The target is a response regulatory domain-containing protein.

Target sequence: MIQQQTVLIIDDDADDRLFLTEAITDVVPGSRTHSCNSGIEALDLLSKKKIALPDFIFLDLNMPKMNGKECLVELKKLLRQTLTRIIIMSTSDMKRDIDDALKLGAHLFLTKPGTYTELCNHVKKIFYCNPAPLSFDLK

Starting binder sequence: GIDISEENEKEDIEKYLSIEALLKRGEELGYSREEFIEELKEKRDQAKELIDNQPPYRAIYIAAYNAFDKVIKELQ

Here is the predicted structure of the unmutated complex.
């Protein structure tokens, strides 16, 4: 649990990307955070290995060009034999929406909180209650 | 809040730590048979400690423990 964490944020809303980046930096100092404004940009970064393999991907469902569910499906194909965890972010707390995202292969569903403090609390739970994948790697 | 799919986590662990995947990684890293068995035992023991200490993700650590144990038994 002392490994550097790499995070990818996929959200077309610049304010949401900024708030999440700030929360992760505050909670997990030393994390490496990358952000994209679209699923297409994210898939390009990952497939061309322009960034290190993320430990976590935060994916907003409501993006205009490639919707978040389509992006999730493509990410799961690309990352099939990895331990990257995909967190869906959405304003919805409906059980159907949560169940749909989890059935598509997301590891976590985060209903967007109303305050920065709540966001930080959720980020803390995600990072410190979800051990780093490298603990299972061979030397 | 946060909603978690332990099933998706377990499935990913089982694929990542499959007997085929572990054997391939052991060969790529250049382990002797004895070195590989000892490394797998160390990882199994680490998973056991996490099972005892991390209740919210217990199923994931149990899956990892079982994966390492299976390969050790195949090699012994």
């Amino acid at each position: 649990m002392i490994q550097q964490q790499t995070v990818l944020i996929i959200d077309d809303d610049a304010d949401d990307r900024l708030f999440l980046t700030e929360a992760i930096t505050d909670v997990v100092p030393g994390s490496r955070t990358h952000s994209c404004n679209s699923g297409i940009e994210a898939l390009d970064l990952l497939s061309k290995k322009k960034i290190a393999l993320p430990d976590f991907i935060f994916l907003d469902l409501n993006m205009p060009k490639m919707n978040g569910k389509e992006c999730l499906v493509e990410l799961k194909k690309l990352l099939r034999q990895t331990l990257t965890r995909i967190i869906i972010m959405s304003t919805s707390d409906m059980k159907r929406d949560i169940d749909d995202a989890l059935k598509l292969g997301a590891h976590l569903f985060l209903t967007k909180p109303g305050t920065y403090t709540e966001l930080c609390n959720h980020v803390k739970k995600i990072f410190y209650c979800n051990p780093a994948p490298l603990s299972f790697d061979l030397k | 809040g946060i909603d978690i799919s332990e099933e998706n986590e377990k499935e990913d662990i089982e694929k990542y730590l499959s007997i085929e995947a572990l054997l391939k990684r052991g060969e790529e890293l250049g382990y002797s048979r004895e070195e590989f068995i000892e490394e797998l035992k160390e990882k199994r023991d680490q998973a056991k400690e996490l099972i005892d200490n991390q209740p919210p993700y217990r199923a994931i650590y149990i899956a990892a423990y079982n994966a390492f144990d299976k390969v050790i038994k195949e090699l012994q």

All structures and binding effects described here are computed predictions rather than laboratory measurements.

## Design 1: Asn8→Glu/Glu9→Met

In the binder's first helix, Asn8 hydrogen-bonds to the backbone of target Leu102 and Ala106, while Glu9 lies against target His107 and forms a salt bridge with Arg85. Asn8→Glu/Glu9→Met is worth a look, because it is predicted to impair binding. No reliable bound arrangement emerges, perhaps because glutamate cannot donate hydrogen bonds as asparagine does. The starting binder remains the working design.

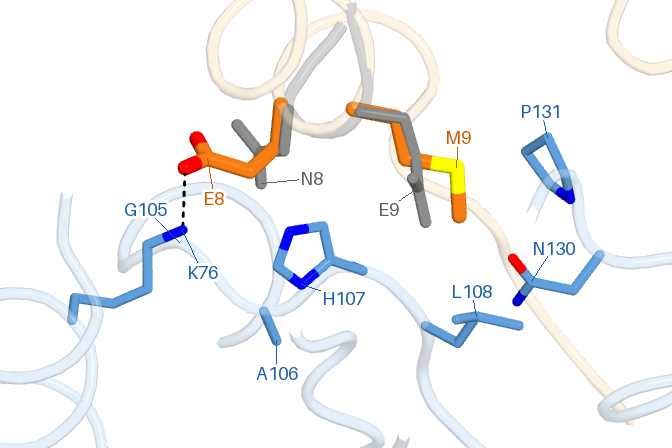
Asn8→Glu/Glu9→Met near target Lys76, Ala106 and His107, with old side chains gray, new ones orange and target residues blue. In every panel, a dashed line is a polar contact in that particular model; some don't hold up in repeat predictions, and the text doesn't count them.

## Design 2: Asp3→Ser/Leu40→Gly

Asp3, in the binder's strand, touches target Ile98 and pairs with the backbone of Phe109. Binder Leu40, in the third helix, grazes target Leu138. Within the binding region, Asp3→Ser/Leu40→Gly disfavors predicted binding and is dropped. The binder's placement is uncertain; glycine may destabilize the helix, but neither replacement is tested alone.

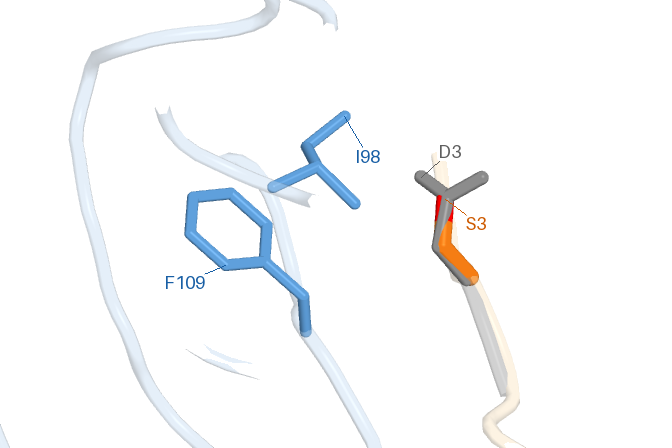
Asp3→Ser beside target Ile98 and Phe109.

## Design 3: Gly1→Gln/Gly26→Val

Binder Gly1 shares a backbone hydrogen bond with target Thr111, and Gly26, in the binder's second helix, brushes target Leu138. In this model, Gly1→Gln/Gly26→Val appears to leave the binder worse at binding. There is no dependable complex to show why, and neither replacement is kept.

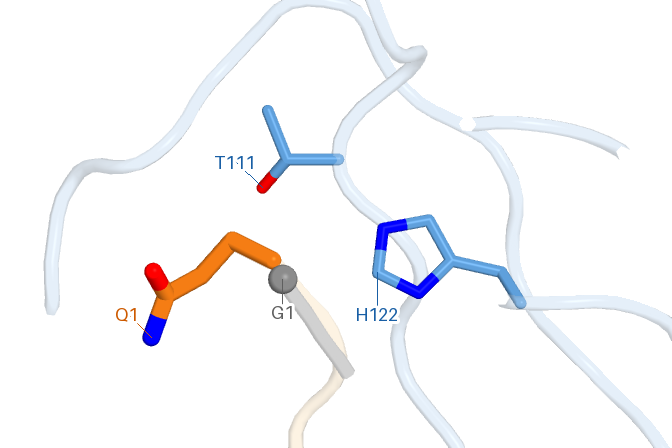
Gly1→Gln beside target Thr111 and His122.

## Design 4: Glu9→Pro/Phe68→Met

Binder Glu9 meets target Arg85 and His107, while Phe68, in the binder's fourth helix, rests on target Phe136. As long as Glu9→Pro/Phe68→Met is included, the binder is expected to underperform the working design, so the pair is dropped. The new contacts are unresolved. Proline may distort the first helix, and losing the aromatic ring may weaken packing.

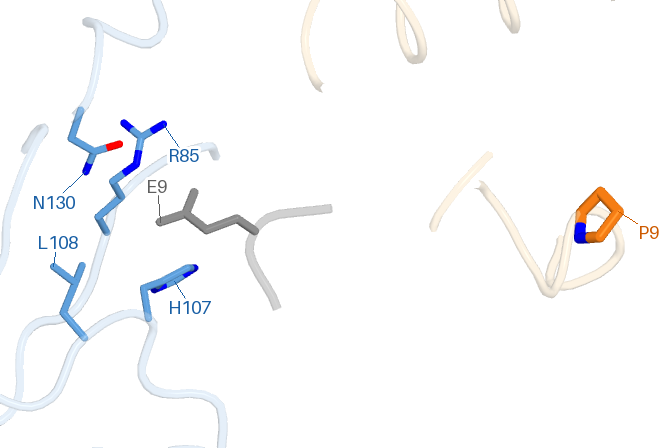
Glu9→Pro, laid onto the earlier design's pose, near target Arg85, His107 and Leu108.

## Design 5: Glu9→Met

This replacement removes the binder's salt bridge to target Arg85. The Glu9→Met variant is predicted to bind better and becomes the working design. Met9 still touches target Arg85 and His107 and also reaches Leu108, suggesting that nonpolar packing is worth more here than the charge pair. By comparison, Asn8→Glu looks responsible for the loss in design 1.

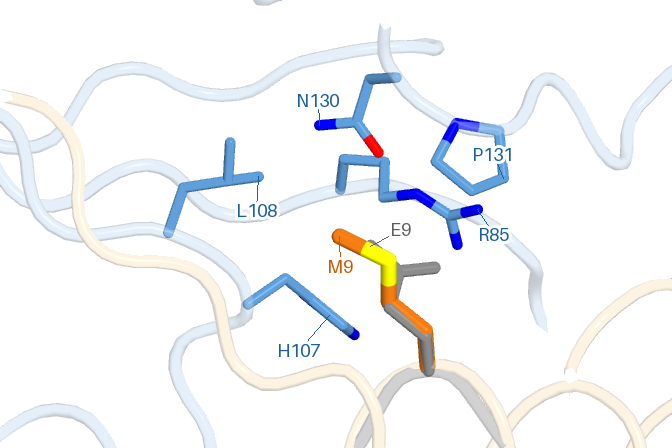
Glu9→Met beside target Arg85, His107 and Leu108.

## Design 6: Leu29→Phe/Lys43→Ile

Binder Leu29 contacts target Leu138 and Lys139; binder Lys43, in the third helix, hydrogen-bonds to the backbone of target Ser135 and Asp137. Leu29→Phe/Lys43→Ile deserves attention because it weakens computed binding. Phe29 keeps the same partners, while Ile43 touches target Phe136 but cannot make lysine's hydrogen bonds, which may help secure the target's tail. The pair is discarded.

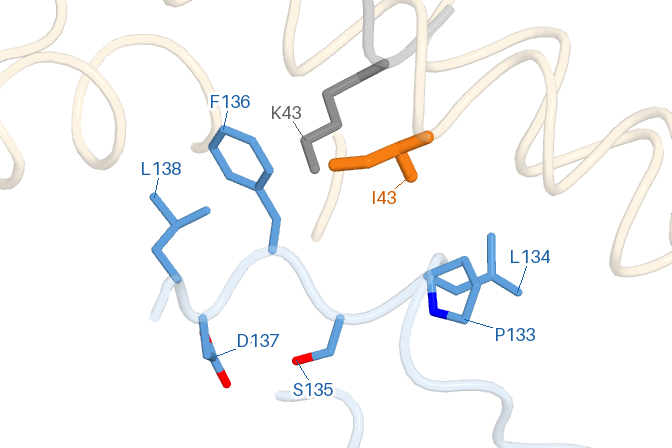
Lys43→Ile beside the target stretch from Pro133 to Leu138.

## Design 7: Asn8→Glu/Asp12→Gln

Binder Asn8 holds the target backbone, and Asp12, a helical turn later, forms a salt bridge with target Lys76 and a hydrogen bond with His107. Asn8→Glu/Asp12→Gln in this part of the interface strongly disfavors predicted binding and is dropped. No trustworthy pose results, plausibly because neighboring polar anchors are disturbed together.

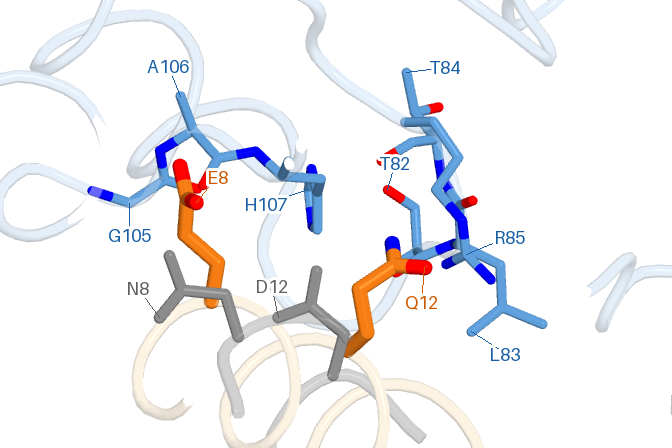
Asn8→Glu/Asp12→Gln, laid onto the earlier design's pose, near target Thr82, Gly105 and His107.

## Design 8: Gly26→Lys/Pro56→Leu

Binder Gly26 only brushes target Leu138, and Pro56, in a binder loop, has no lasting target contact. In this model, Gly26→Lys/Pro56→Leu appears to improve binding, and both replacements enter the working design.

Leu56 settles against target Lys125 and Ile126, whereas Lys26 finds no consistent partner. The binder also shifts, bringing its Leu22 and Leu29 onto target Phe136 and its Ile13 onto target Leu134. The new hydrophobic contact at position 56 is a plausible cause, though it is not isolated.

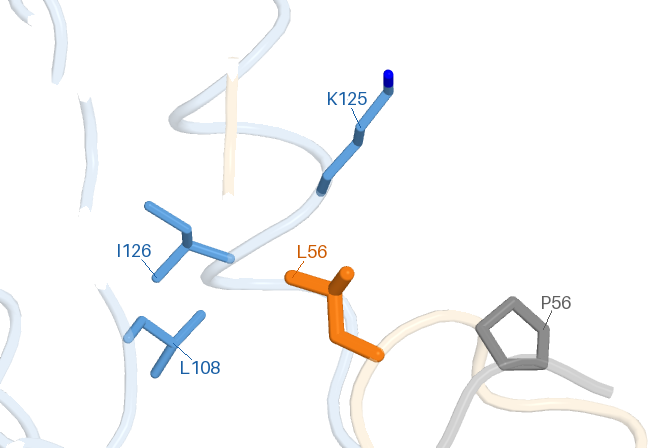
Pro56→Leu near target Leu108, Lys125 and Ile126, with the old binder laid onto the new pose.

## Design 9: Ile2→Phe

Ile2, in the binder's strand, nestles among target Leu108, His122, Lys125 and Ile126. With Ile2→Phe included, the binder is expected to fall short of the working design. Phe2 meets the same residues, but binder Met9 loses target Leu108 and binder Ile13 loses target Leu134. The larger ring may disturb the surrounding fit, and isoleucine stays.

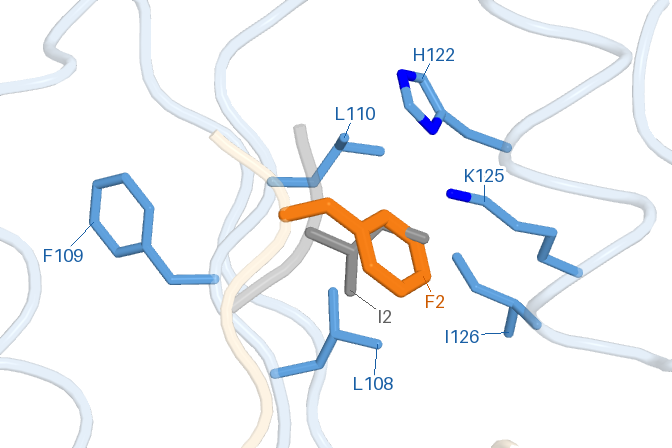
Ile2→Phe among target Leu108, His122, Lys125 and Ile126.

## Design 10: Asn8→Glu

Binder Asn8, hydrogen-bonded to the backbone of target Leu102 and Ala106, is now replaced alone. The Asn8→Glu variant is predicted to bind far worse and is not kept. Glu8 gives up those bonds and forms a salt bridge with target Lys76, while binder Asp12 loses its own. The new charge pair seems merely to displace an existing one, at the cost of the amide's hydrogen bonds.

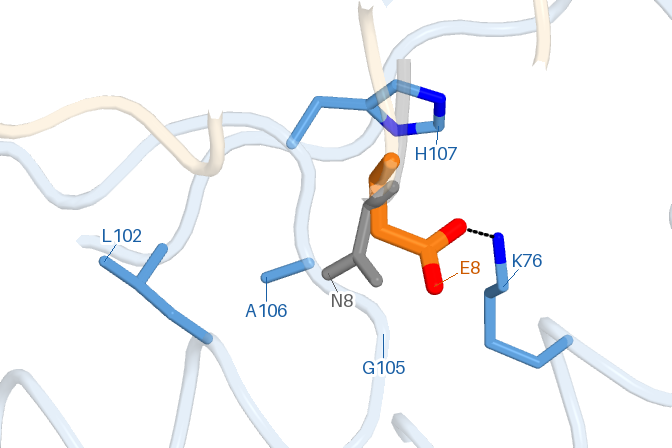
Asn8→Glu beside target Lys76, Leu102, Gly105 and Ala106.

## Design 11: Asp12→Gln/Gln54→Ser

Binder Asp12 engages target Lys76 and His107. Gln54, in a binder loop, touches target Tyr128 and hydrogen-bonds to the backbone of Cys129 and Asn130. Asp12→Gln/Gln54→Ser merits a look, because it impairs modelled binding. Gln12 trades the salt bridge for hydrogen bonds to the backbone of target Thr82 and Thr84, and Ser54 scarcely reaches target Tyr128. Either lost charge or lost reach could matter, and the pair is dropped.

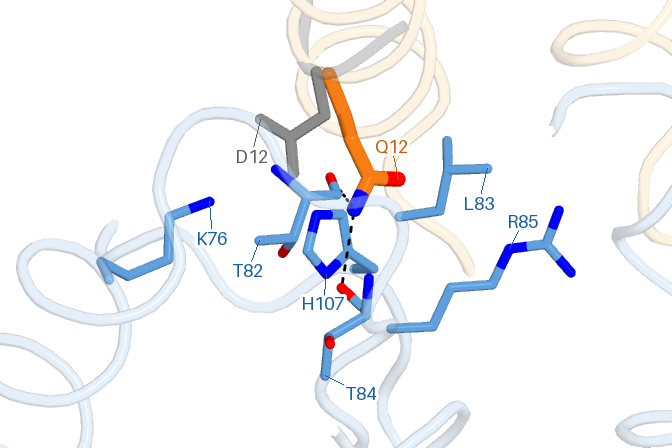
Asp12→Gln beside target Lys76, Thr82, Thr84 and His107.

## Design 12: Tyr31→Met/Leu56→Ala

Tyr31, in a binder loop, grazes target Asp137, while binder Leu56 lies on target Lys125 and Ile126. Within the binding region, Tyr31→Met/Leu56→Ala greatly disfavors predicted binding and is discarded. Met31 touches target Lys139, Ala56 has no stable contact, and the binder shifts, taking its Leu22 and Leu29 off target Phe136. This partial reversal of design 8 suggests that position 56 needs leucine's bulk, although Met31 may contribute.

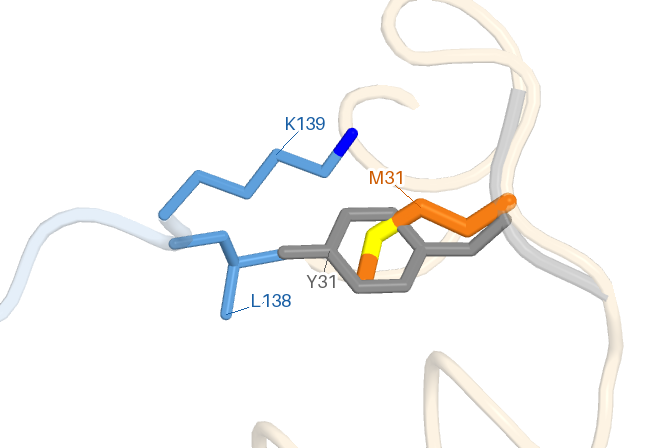
Tyr31→Met near target Leu138 and Lys139, with the old binder laid onto the new pose.

## Design 13: Asp3→Asn/Phe36→Tyr

Binder Asp3 contacts target Ile98 and Phe109, and Phe36, in the binder's third helix, meets target Phe136. In this model, Asp3→Asn/Phe36→Tyr appears to leave binding about the same. Asn3 preserves both contacts, as might be expected when strand pairing runs through the backbone, while Tyr36 only skims target Phe136. The working design is unchanged.

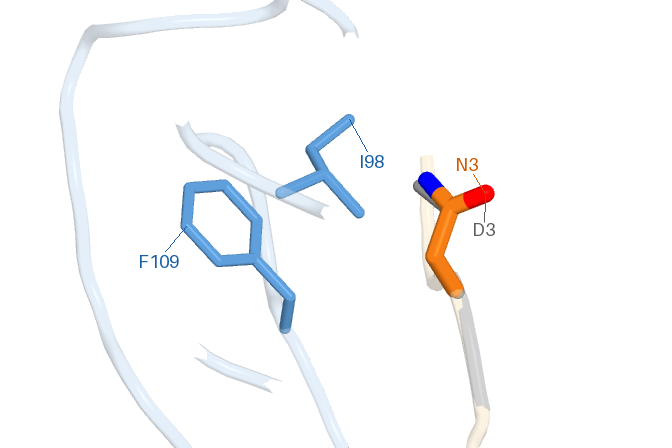
Asp3→Asn beside target Ile98 and Phe109.

## Design 14: Gly1→Ser/Arg25→Phe

Binder Gly1 pairs with the backbone of target Thr111, and Arg25, in the binder's second helix, hardly reaches target Phe136. As long as Gly1→Ser/Arg25→Phe is included, the binder is expected to outbind the working design, so both replacements are carried forward.

Ser1 keeps the pairing and adds a hydrogen bond from its backbone to target His122. Phe25 joins the nonpolar side chains around target Phe136, probably burying that ring more fully. Either replacement could supply the gain.

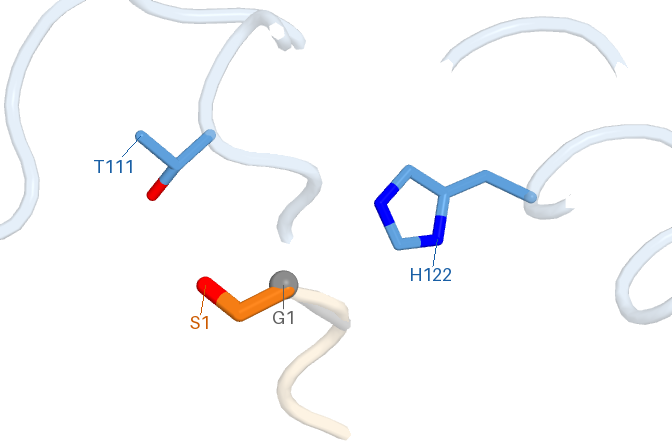
Gly1→Ser beside target Thr111 and His122.

## Design 15: Ile2→Pro

Binder Ile2 sits against target Leu108, His122 and Ile126. The Ile2→Pro variant is predicted to bind far worse and is dropped. It cannot be placed reliably on the target. Proline probably both removes hydrophobic bulk and bends the strand between two residues that pair with the target backbone.

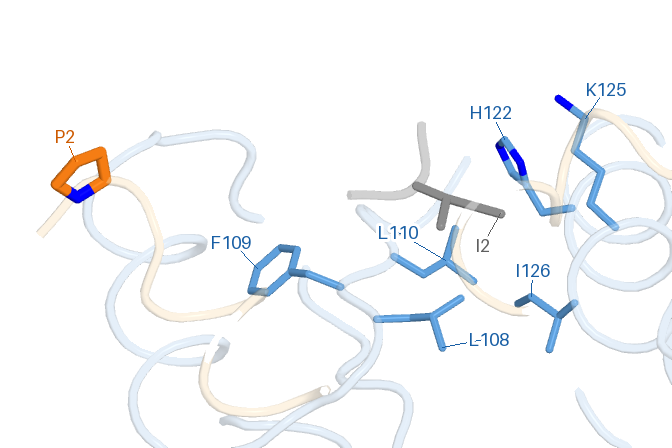
Ile2→Pro, laid onto the earlier design's pose, near target Leu108, His122 and Ile126.

## Design 16: Asp3→Glu/Tyr16→Phe

Binder Asp3 meets target Ile98 and Phe109, while Tyr16, in the binder's first helix, covers target Thr82 and Leu83. Asp3→Glu/Tyr16→Phe is of interest because it hardly moves predicted binding. Both new residues keep those contacts, suggesting that position 3 tolerates extra length and that the tyrosine hydroxyl is dispensable. Neither is adopted.

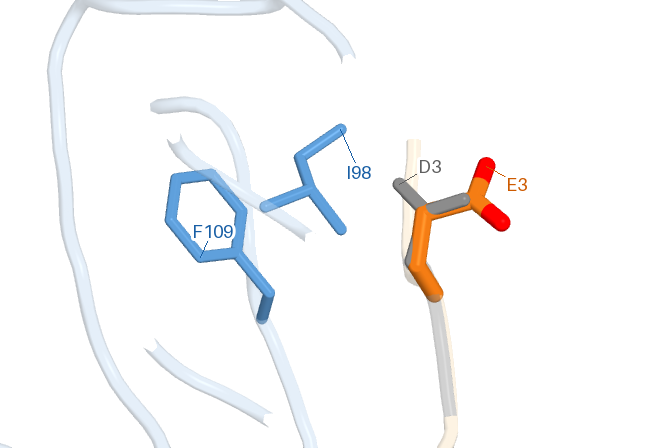
Asp3→Glu beside target Ile98 and Phe109.

## Design 17: Met9→Leu/Lys15→Asp

In the binder's first helix, Met9 contacts target His107 and Leu108, and Lys15 brushes target Gln81. Met9→Leu/Lys15→Asp at this interface strongly disfavors computed binding and is discarded. Leu9 touches target Arg85 and His107 but misses Leu108. Branched leucine may lack methionine's reach, though the charge reversal at position 15 could also be costly.

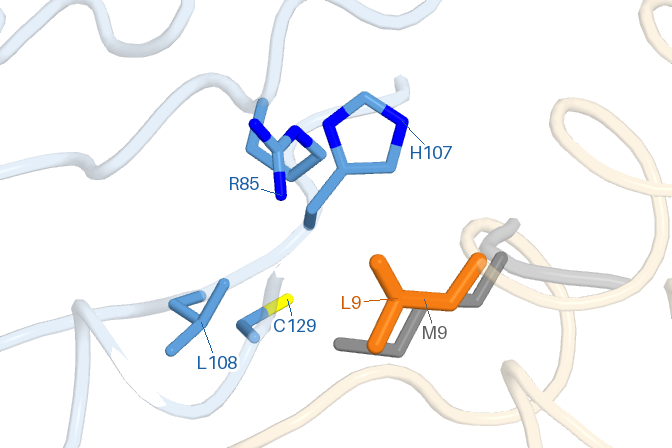
Met9→Leu beside target Arg85, His107 and Leu108.

## The resulting binder

Design 14 is the best overall. It carries Gly1→Ser/Glu9→Met/Arg25→Phe/Gly26→Lys/Pro56→Leu and is predicted to bind far better than the starting binder, with a confidently modelled interface.

Final binder sequence: SIDISEENMKEDIEKYLSIEALLKFKEELGYSREEFIEELKEKRDQAKELIDNQPLYRAIYIAAYNAFDKVIKELQ

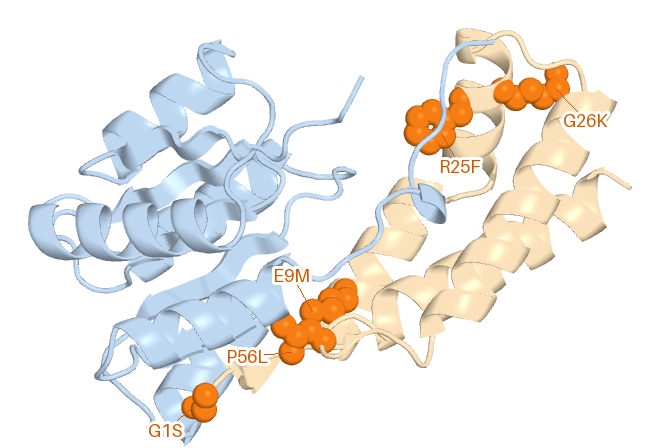
The whole final complex, with the target pale blue, the binder pale orange and side chains that differ from the start as orange spheres.

The predictions favor a binder whose N-terminal segment pairs with the backbone of target His107, Phe109 and Thr111. Isoleucine suits position 2 better than phenylalanine or proline, while position 3 accepts aspartate, asparagine or glutamate. Along the first helix, they favor Asn8 for bonding to the target backbone, a long, flexible Met9 reaching target Leu108, and probably a negative Asp12 facing target Lys76. Tyrosine or phenylalanine serves at position 16.

Elsewhere the evidence comes from paired replacements and is less certain. It favors leucine at binder position 56 against target Lys125 and Ile126, a hydrophobic cluster including binder Phe25 around target Phe136, and a hydrogen-bond donor such as lysine at position 43 for the backbone of the target's tail. The predictions argue most strongly against proline at position 2 and glutamate at position 8 and, more tentatively, against shortening the nonpolar side chains at positions 9 and 56.